# Designing a minibinder for flagellar FliJ

The target is the flagellar protein FliJ from Kordiimonadales.

Target sequence: MSRLDHIIRLRKWELDEKRRVLSDLQRESDELQGALDRLGAEIAAESRRPAGEFEAVTFAAYLEGARQRRQLLHDRIDRKEEEITRQQDAVSEAFKELKTFEVARDREAEREVRLEARLEQQRLDEQGLRAFVG

Starting binder: SIAIFAILLDDLIHMTAAPDGSGLEELAALFRRKFDIPSDEYASISREGLEELIGQLEAYARRARPRDARRIRSAIRLLREL

Here is the predicted structure of the unmutated complex.
Amino acid sequence: MSRLDHIIRLRKWELDEKRRVLSDLQRESDELQGALDRLGAEIAAESRRPAGEFEAVTFAAYLEGARQRRQLLHDRIDRKEEEITRQQDAVSEAFKELKTFEVARDREAEREVRLEARLEQQRLDEQGLRAFVG
Amino acid sequence: SIAIFAILLDDLIHMTAAPDGSGLEELAALFRRKFDIPSDEYASISREGLEELIGQLEAYARRARPRDARRIRSAIRLLREL
């Protein structure tokens, strides 16, 4: 196994790990967005419910809490989206590094094939010359 | 309900202004005028008025930063469920 093969395997593993982290962040962001949507539906349903005088006071307190919960979810999603952007950049950089090593490995392999072909042709030429002269 | 409009207005007030210096504050003021309870003449919104407001919010969302666009789209979804 060449030195480049070892490096490529390590960089592939690192890239896969960074992609796993990105996938987890995206799932967490989707969960927060789902919570935001469910809260919106809850608020709409509560606003349509018939209410007596006592329940009107209770609904005012509910709506104040719901407003705070909604703002908290937006803030958490904001932070998660920033994490996702940073992780997307990290994945992109890891991918670029992997491709650089893969190209270097392919070029090294091509050079080795050409060298072996030249040396074998030289051997055949020398062998044929000796037999012919000798 | 009027309390729902207070929630939406609060969200709009706390949004960051669009990068081009657009009238997000002007839109919030328009929203406040259309849904403000102190006005005797402003007790409800027509379906047409609501659709007009949603259209303006959609236009702002297309130009807004991603963070602000998400908040605007969330408000639009809630308005459509009323």
């Amino acid at each position: 196994m060449s030195r480049l093969d070892h490096i490529i395997r390590l960089r592939k593993w690192e890239l896969d790990e960074k992609r796993r982290v990105l996938s987890d962040l995206q799932r967490e962001s989707d969960e927060l967005q789902g919570a935001l949507d469910r809260l919106g539906a809850e608020i709409a349903a509560e606003s349509r419910r018939p209410a007596g005088e006592f329940e009107a006071v209770t609904f005012a307190a509910y709506l104040e809490g719901a407003r705070q919960r909604r703002q908290l979810l937006h803030d958490r999603i904001d932070r998660k989206e920033e994490e996702i952007t940073r992780q997307q950049d990290a994945v992109s950089e890891a991918f670029k590094e992997l491709k650089t090593f893969e190209v270097a490995r392919d070029r090294e392999a091509e050079r080795e094939v050409r060298l072996e072909a030249r040396l074998e042709q030289q051997r055949l030429d020398e062998q044929g010359l000796r037999a012919f002269v000798g | 309900s009027i309390a729902i409009f207070a929630i939406l207005l609060d969200d709009l007030i706390h949004m960051t202004a669009a990068p081009d210096g657009s009238g997000l504050e002007e839109l919030a003021a328009l929203f406040r005028r259309k849904f403000d309870i102190p006005s005797d003449e402003y007790a409800s919104i027509s379906r047409e008025g609501l659709e007009e407001l949603i259209g303006q919010l959609e236009a702002y969302a297309r130009r807004a930063r991603p963070r602000d666009a998400r908040r605007i789209r969330s408000a639009i979804r809630l308005l459509r469920e009323l």

All structures and binding effects here are computed and scored by a model, not measured.

## 1. F5E and E81F

Binder F5, in the first strand, has no steady target contact, while binder E81, in helix 4, makes a backbone hydrogen bond with target R48. The mutant ranks far lower than the starting design, which remains the parent. It has no reliable predicted pose, and the old contacts do not explain why.

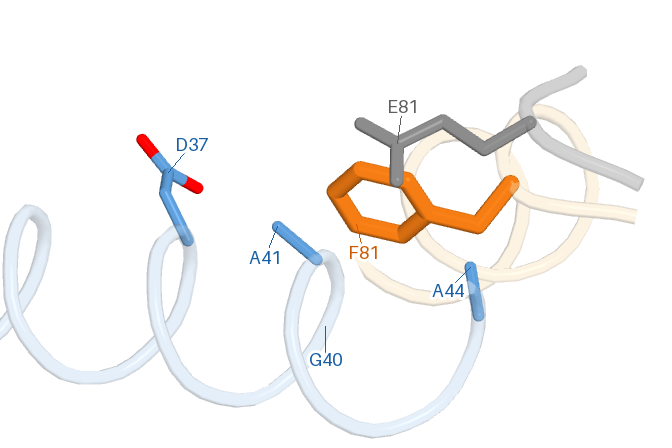
E81F overlaid on the parent's pose, with the old side chain gray, the new one orange and target D37, G40, A41 and A44 blue. Here and below, any dashes link polar atoms that lie close in one sampled model; some don't hold up in repeat predictions, and the text doesn't count them.

## 2. S74Y and L82S

Binder S74, in helix 4, hydrogen-bonds to target R70, and the binder's terminal L82 only grazes target S47. The pair is expected to hurt and is dropped. The model cannot place this mutant confidently. Tyrosine may be too bulky for the serine's site, though neither replacement is tested alone.

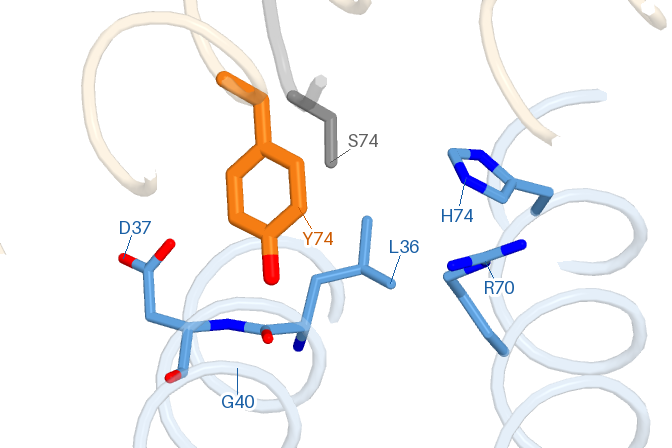
S74Y with target L36, D37, G40, R70 and H74.

## 3. F5E and R77N

Binder F5 lacks a steady partner, and binder R77, in helix 4, forms a salt bridge with target D37. Far superior by the score, this mutant becomes the parent.

The pose shifts. Binder N77 hydrogen-bonds to target D37, binder E5, I7 and L8 settle against target F59, and I7 also reaches target A60. Binder R71 gives up salt bridges to target D75 and D78, and binder S74 loses a hydrogen bond to target R70. Since mutant 1 also carries F5E, that replacement is no guarantee of a gain; the shorter asparagine may let the binder reach this hydrophobic patch.

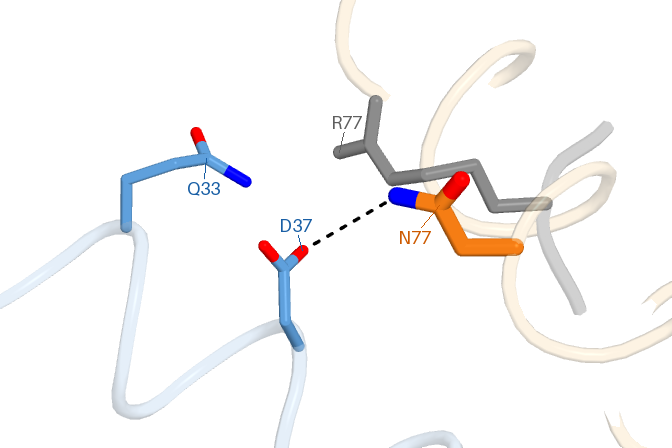
R77N with target Q33 and D37.

## 4. M15F and R70G

Binder M15, in helix 1, rests against target R70. The binder's own R70, in helix 4, hydrogen-bonds to target H74, lies against H74 and I77, and forms salt bridges with target D78 and E81. The replacements are predicted to be very damaging, so the parent stays. No dependable pose emerges, plausibly because glycine removes those side-chain contacts and also destabilizes helices.

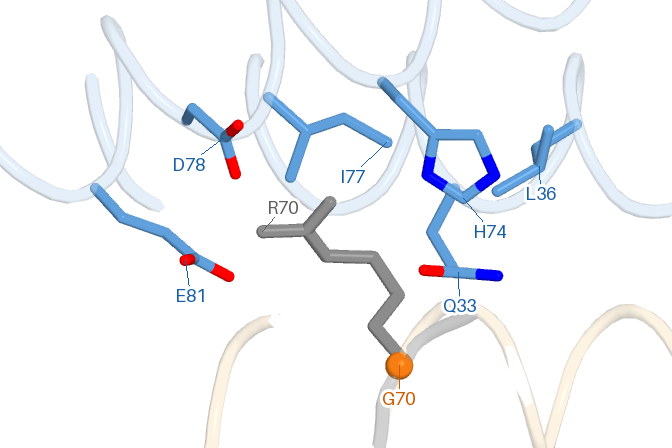
R70G overlaid on the parent's pose, with target Q33, L36, H74, I77, D78 and E81.

## 5. M15E and E81F

Binder M15 touches target R70, while binder E81 sits against target A41 and makes a backbone hydrogen bond with target R48. The combination is predicted to be advantageous, and both replacements pass into the new parent.

Binder E15 still touches target R70, adding a salt bridge to it and a hydrogen bond to target H74. Binder F81 keeps the old contacts, and binder N77 now bonds to the backbone of target D37. The new charge pair is a likely contributor, but it is not isolated. E5 and F81, unfavorable together in mutant 1, now coexist, so context appears to matter.

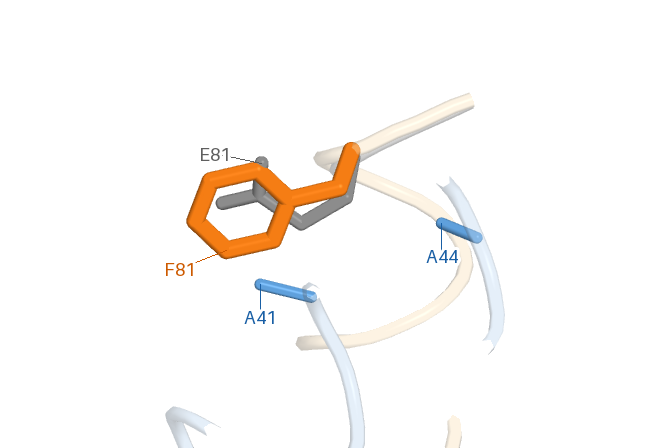
E81F with target A41 and A44.

## 6. A6R and H14A

Binder A6 and H14 lie in helix 1, and neither contacts the target consistently. The replacements are predicted to be tolerated, with about the same rank, and are not carried forward. The new residues find no steady partner either, which probably explains the indifference.

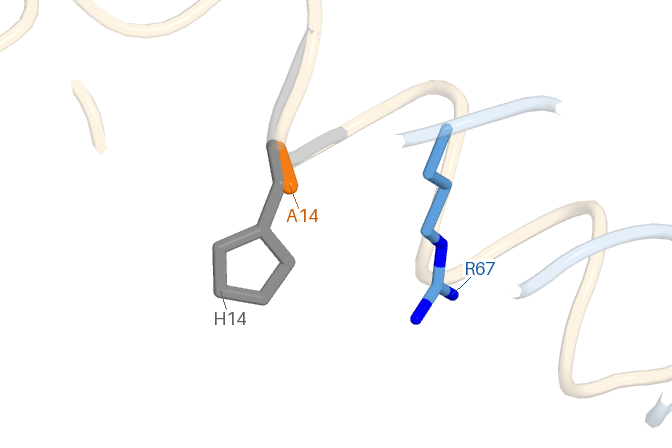
H14A with target R67.

## 7. R70A and L82Y

Binder R70 touches target L36 and I77, hydrogen-bonds to H74 and pairs with the target's acidic D78 and E81. Binder L82 rests on target A44. This mutant ranks far below the parent and cannot be docked with confidence. Alanine suits a helix, so the loss of arginine's contacts is a likelier cause than flexibility, though the tyrosine may contribute.

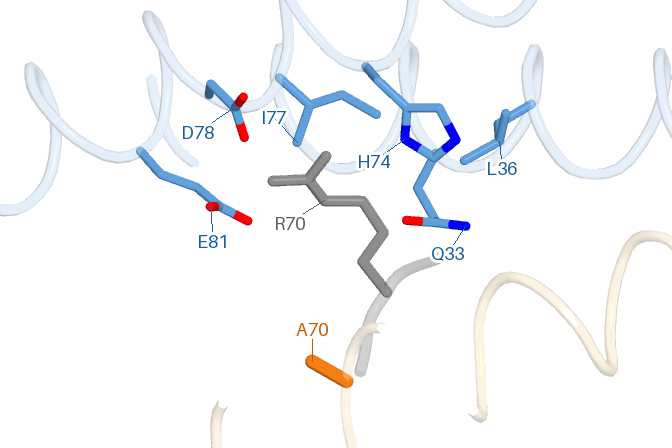
R70A overlaid on the parent's pose, with target Q33, L36, H74, I77, D78 and E81.

## 8. H14A and E41R

Neither binder H14 nor the binder's loop residue E41 has a lasting target contact. The score is essentially unchanged, and the parent is retained. Both new side chains also stay unengaged, suggesting that even a charge reversal matters little in this part of the loop.

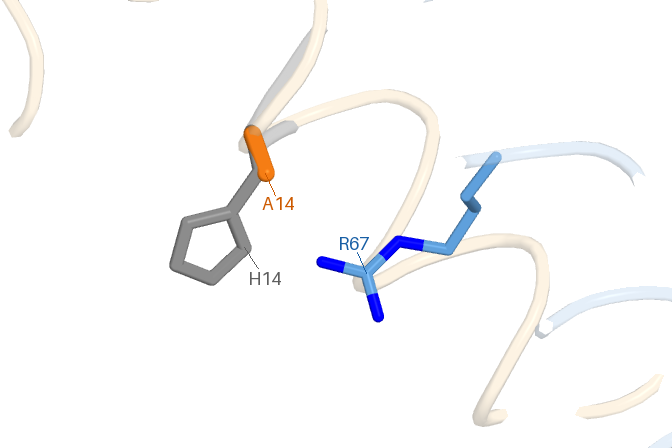
H14A shown with target R67.

## 9. E5N and D11E

Binder E5 touches target F59. Binder D11, in helix 1, lies against target L63 and R67 and forms salt bridges with target R67 and R70. The mutant is inferior by the score and is set aside.

Binder N5 still touches F59, but binder E11 makes neither salt bridge. Binder I7 leaves target F59 and binder R70 leaves target L36, while binder L8 gains target I43 and binder S74 bonds to target R70. The longer acid may fit less well despite its identical charge.

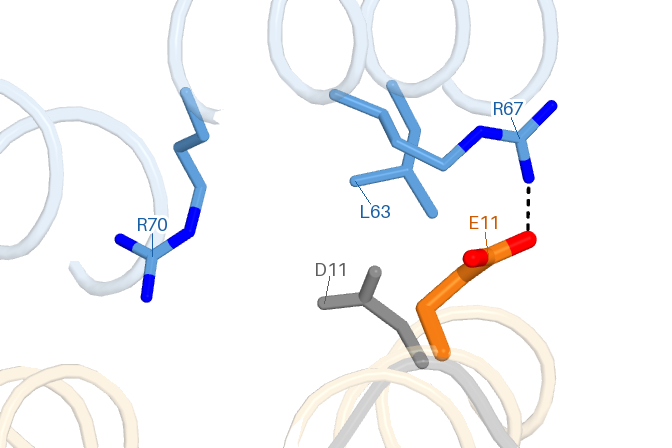
D11E with target L63, R67 and R70.

## 10. E15K and L78P

Binder E15 pairs with target R70 and hydrogen-bonds to target H74. Binder L78, in helix 4, covers target G40, I43 and A44. These replacements are expected to hurt badly and are discarded. The binding pose becomes uncertain. Lysine probably repels the target arginine, and proline is likely to disrupt helix 4.

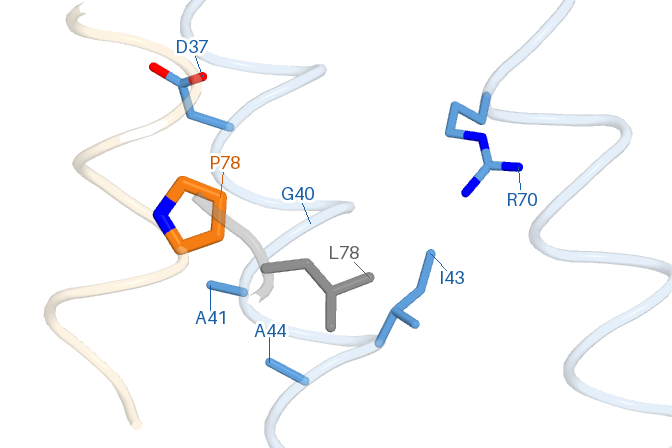
L78P with target D37, G40, A41, I43, A44 and R70.

## 11. D11N and R67K

Binder D11 bridges to target R67 and R70, while the binder's R67, in helix 4, bridges to target D78 and E82. The mutant ranks much lower, leaving the parent in place. No convincing complex is predicted. Either change could be responsible: asparagine lacks the acid's charge, and lysine lacks arginine's broad hydrogen-bonding head.

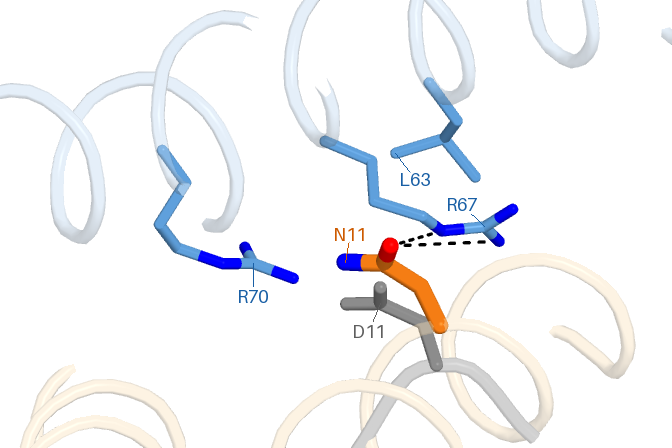
D11N with target L63, R67 and R70.

## 12. E15D and R70V

Binder E15 engages target R70 and H74, and binder R70 spans target L36, H74, I77, D78 and E81. By the score, the mutant is far inferior to the parent, and its placement is unresolved. Valine cannot form salt bridges with the target's acids, and aspartate may fall short of the glutamate's partners.

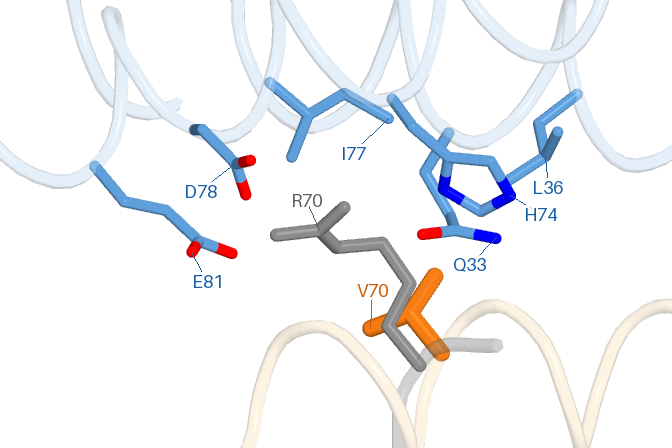
R70V overlaid on the parent's pose, with target Q33, L36, H74, I77, D78 and E81.

## 13. D11E and R70W

Binder D11 pairs with target R67 and R70, and binder R70 with target D78 and E81. The two replacements are predicted to be severely damaging and are not kept.

Binder W70 lies against target L36, H74 and I77 but makes no polar bonds, and binder E11 bridges only to target R67. Binder I7 and L8 lose their hold on the target's F59 and A60 patch, although L8 gains target I43 and binder R71 pairs with target D78. Packing alone seems a poor substitute for arginine at binder position 70.

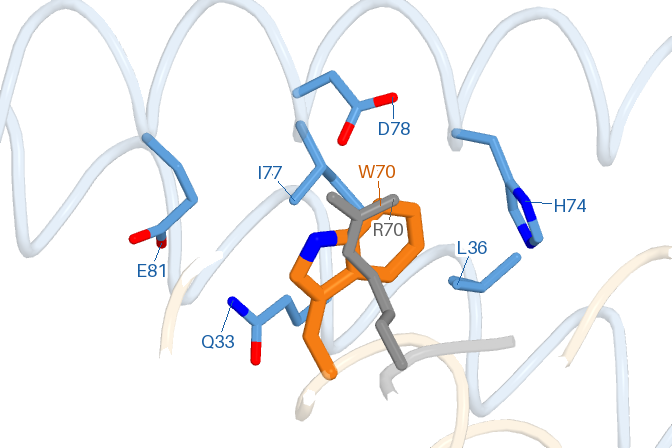
R70W with target Q33, L36, H74, I77, D78 and E81.

## 14. I7P and N77R

Binder I7, early in helix 1, contacts target F59, A60 and L63. Binder N77 touches target D37 and bonds to its backbone. The parent ranks far higher and stays. The mutant has no trustworthy pose. Proline may disturb the helix and its hydrophobic contacts, while the restored arginine may be too long for the shifted pose.

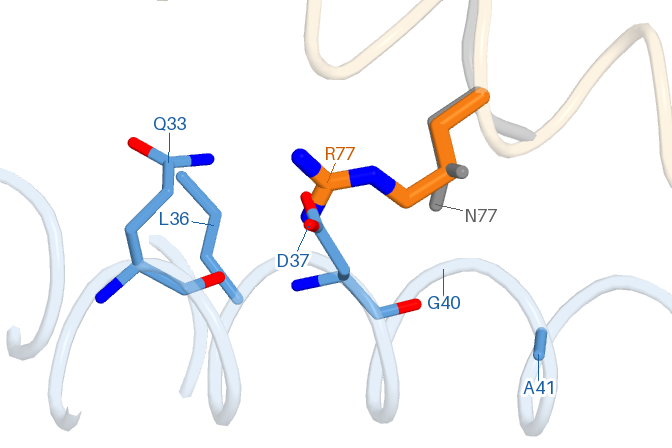
N77R overlaid on the parent's pose, with target Q33, L36, D37, G40 and A41.

## 15. I7W and L82V

Binder I7 nestles among target F59, A60 and L63, and binder L82 meets target A44. This pair is expected to hurt greatly and is rejected. Binder W7 retains only target L63, while binder V82 merely brushes target A44 and R48. Tryptophan seems too large for its site and valine too short.

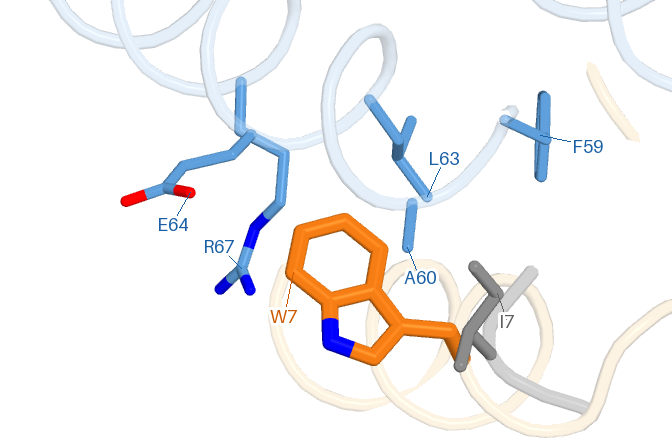
I7W with target F59, A60, L63, E64 and R67.

## 16. L8E and E15G

In helix 1, binder L8 leans on target F59, and binder E15 bonds to target R70 and H74. The mutant ranks far lower, so the parent is unchanged. The model finds no firm pose, perhaps because a charge lands on a hydrophobic patch while glycine removes a salt bridge and loosens the helix.

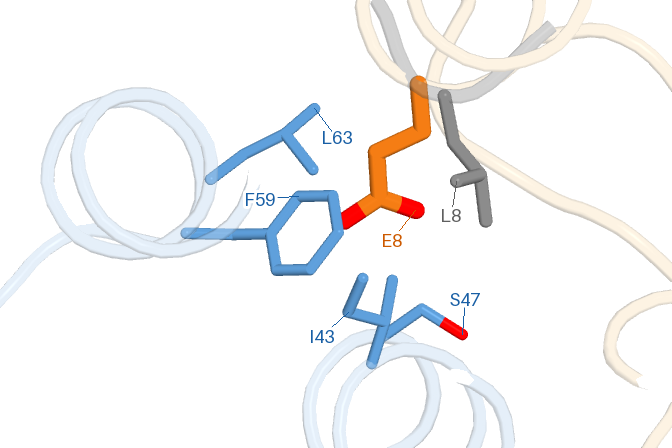
L8E overlaid on the parent's pose, with target I43, S47, F59 and L63.

## 17. D11E and L78W

Binder D11 touches target L63 and R67 and bridges to target R67 and R70. Binder L78 sits over target G40, I43 and A44. The combination is predicted to be damaging and is not adopted.

Here binder E11 keeps both salt bridges but no longer packs against target R67. Binder W78 trades target G40 for target R70, and binder E15 stops packing against that arginine. With E11's bridges intact, a poorer fit of the larger side chains is the likelier cause.

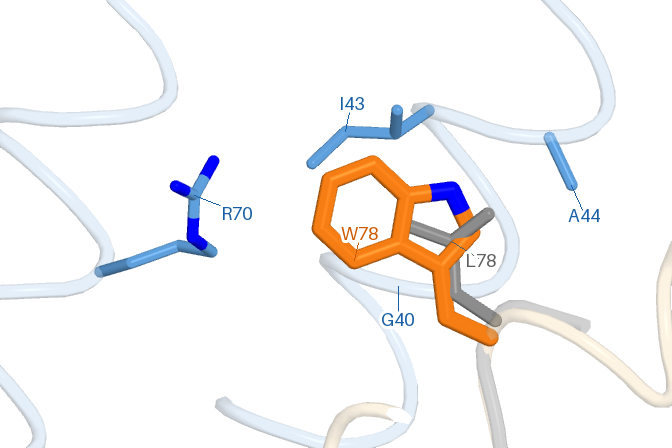
L78W with target G40, I43, A44 and R70.

## 18. E15K and R71M

Binder E15 contacts target R70 and H74, while binder R71, in helix 4, hydrogen-bonds to target Q71 and rests on target H74. The mutant is much inferior by the score and is dropped. No binding mode is confidently predicted. As in mutant 10, lysine probably repels target R70, and methionine is unlikely to preserve the bond to Q71.

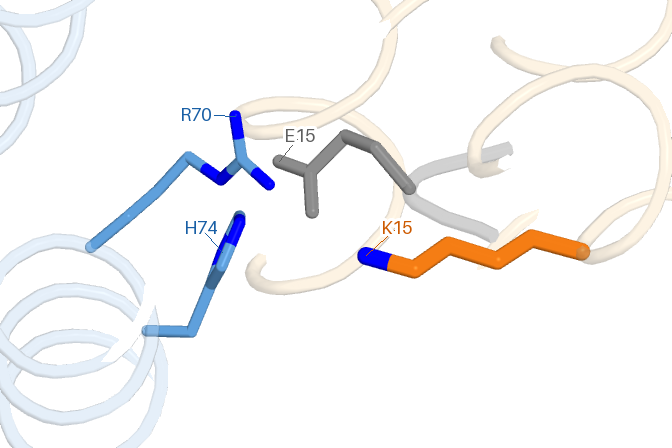
E15K overlaid on the parent's pose, with target R70 and H74.

## The final design and what the target wants

The best design is mutant 5, carrying F5E, M15E, R77N and E81F. It ranks far higher than the start, and its interface is predicted with confidence.

Final sequence: SIAIEAILLDDLIHETAAPDGSGLEELAALFRRKFDIPSDEYASISREGLEELIGQLEAYARRARPRDARRIRSAINLLRFL

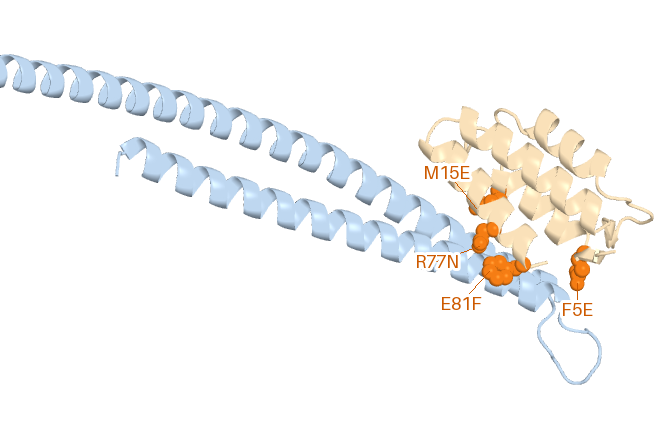
The final complex, with the target pale blue, the binder pale orange and the side chains that differ from the start as orange spheres.

The predictions favor matching charges in two regions. Binder helix 1 offers acids, D11 and E15, to target R67, R70 and H74. Binder helix 4 offers arginines: R67 and R70 meet the target's acidic D78, E81 and E82, and R71 meets target Q71 and H74. Every mutant that replaces binder R70 ranks far lower, although each carries a second change.

They also favor medium-sized aliphatic side chains: binder I7 and L8 around target F59, binder L78 over target G40, I43 and A44, and binder L82 beside A44. A short polar residue at binder position 77 appears to suit target D37. Binder E5 and F81 contact the target, but their individual value is unresolved, and binder positions 6, 14 and 41 tolerate the replacements tried.

As far as paired replacements can show, the predictions disfavor lysine at binder position 15, a charge at 8, bulky aromatics at 7, 74 or 78, and proline or glycine at helical contact sites. Even conservative changes such as D11E appear only in lower-ranked mutants, so side-chain length seems to matter alongside charge.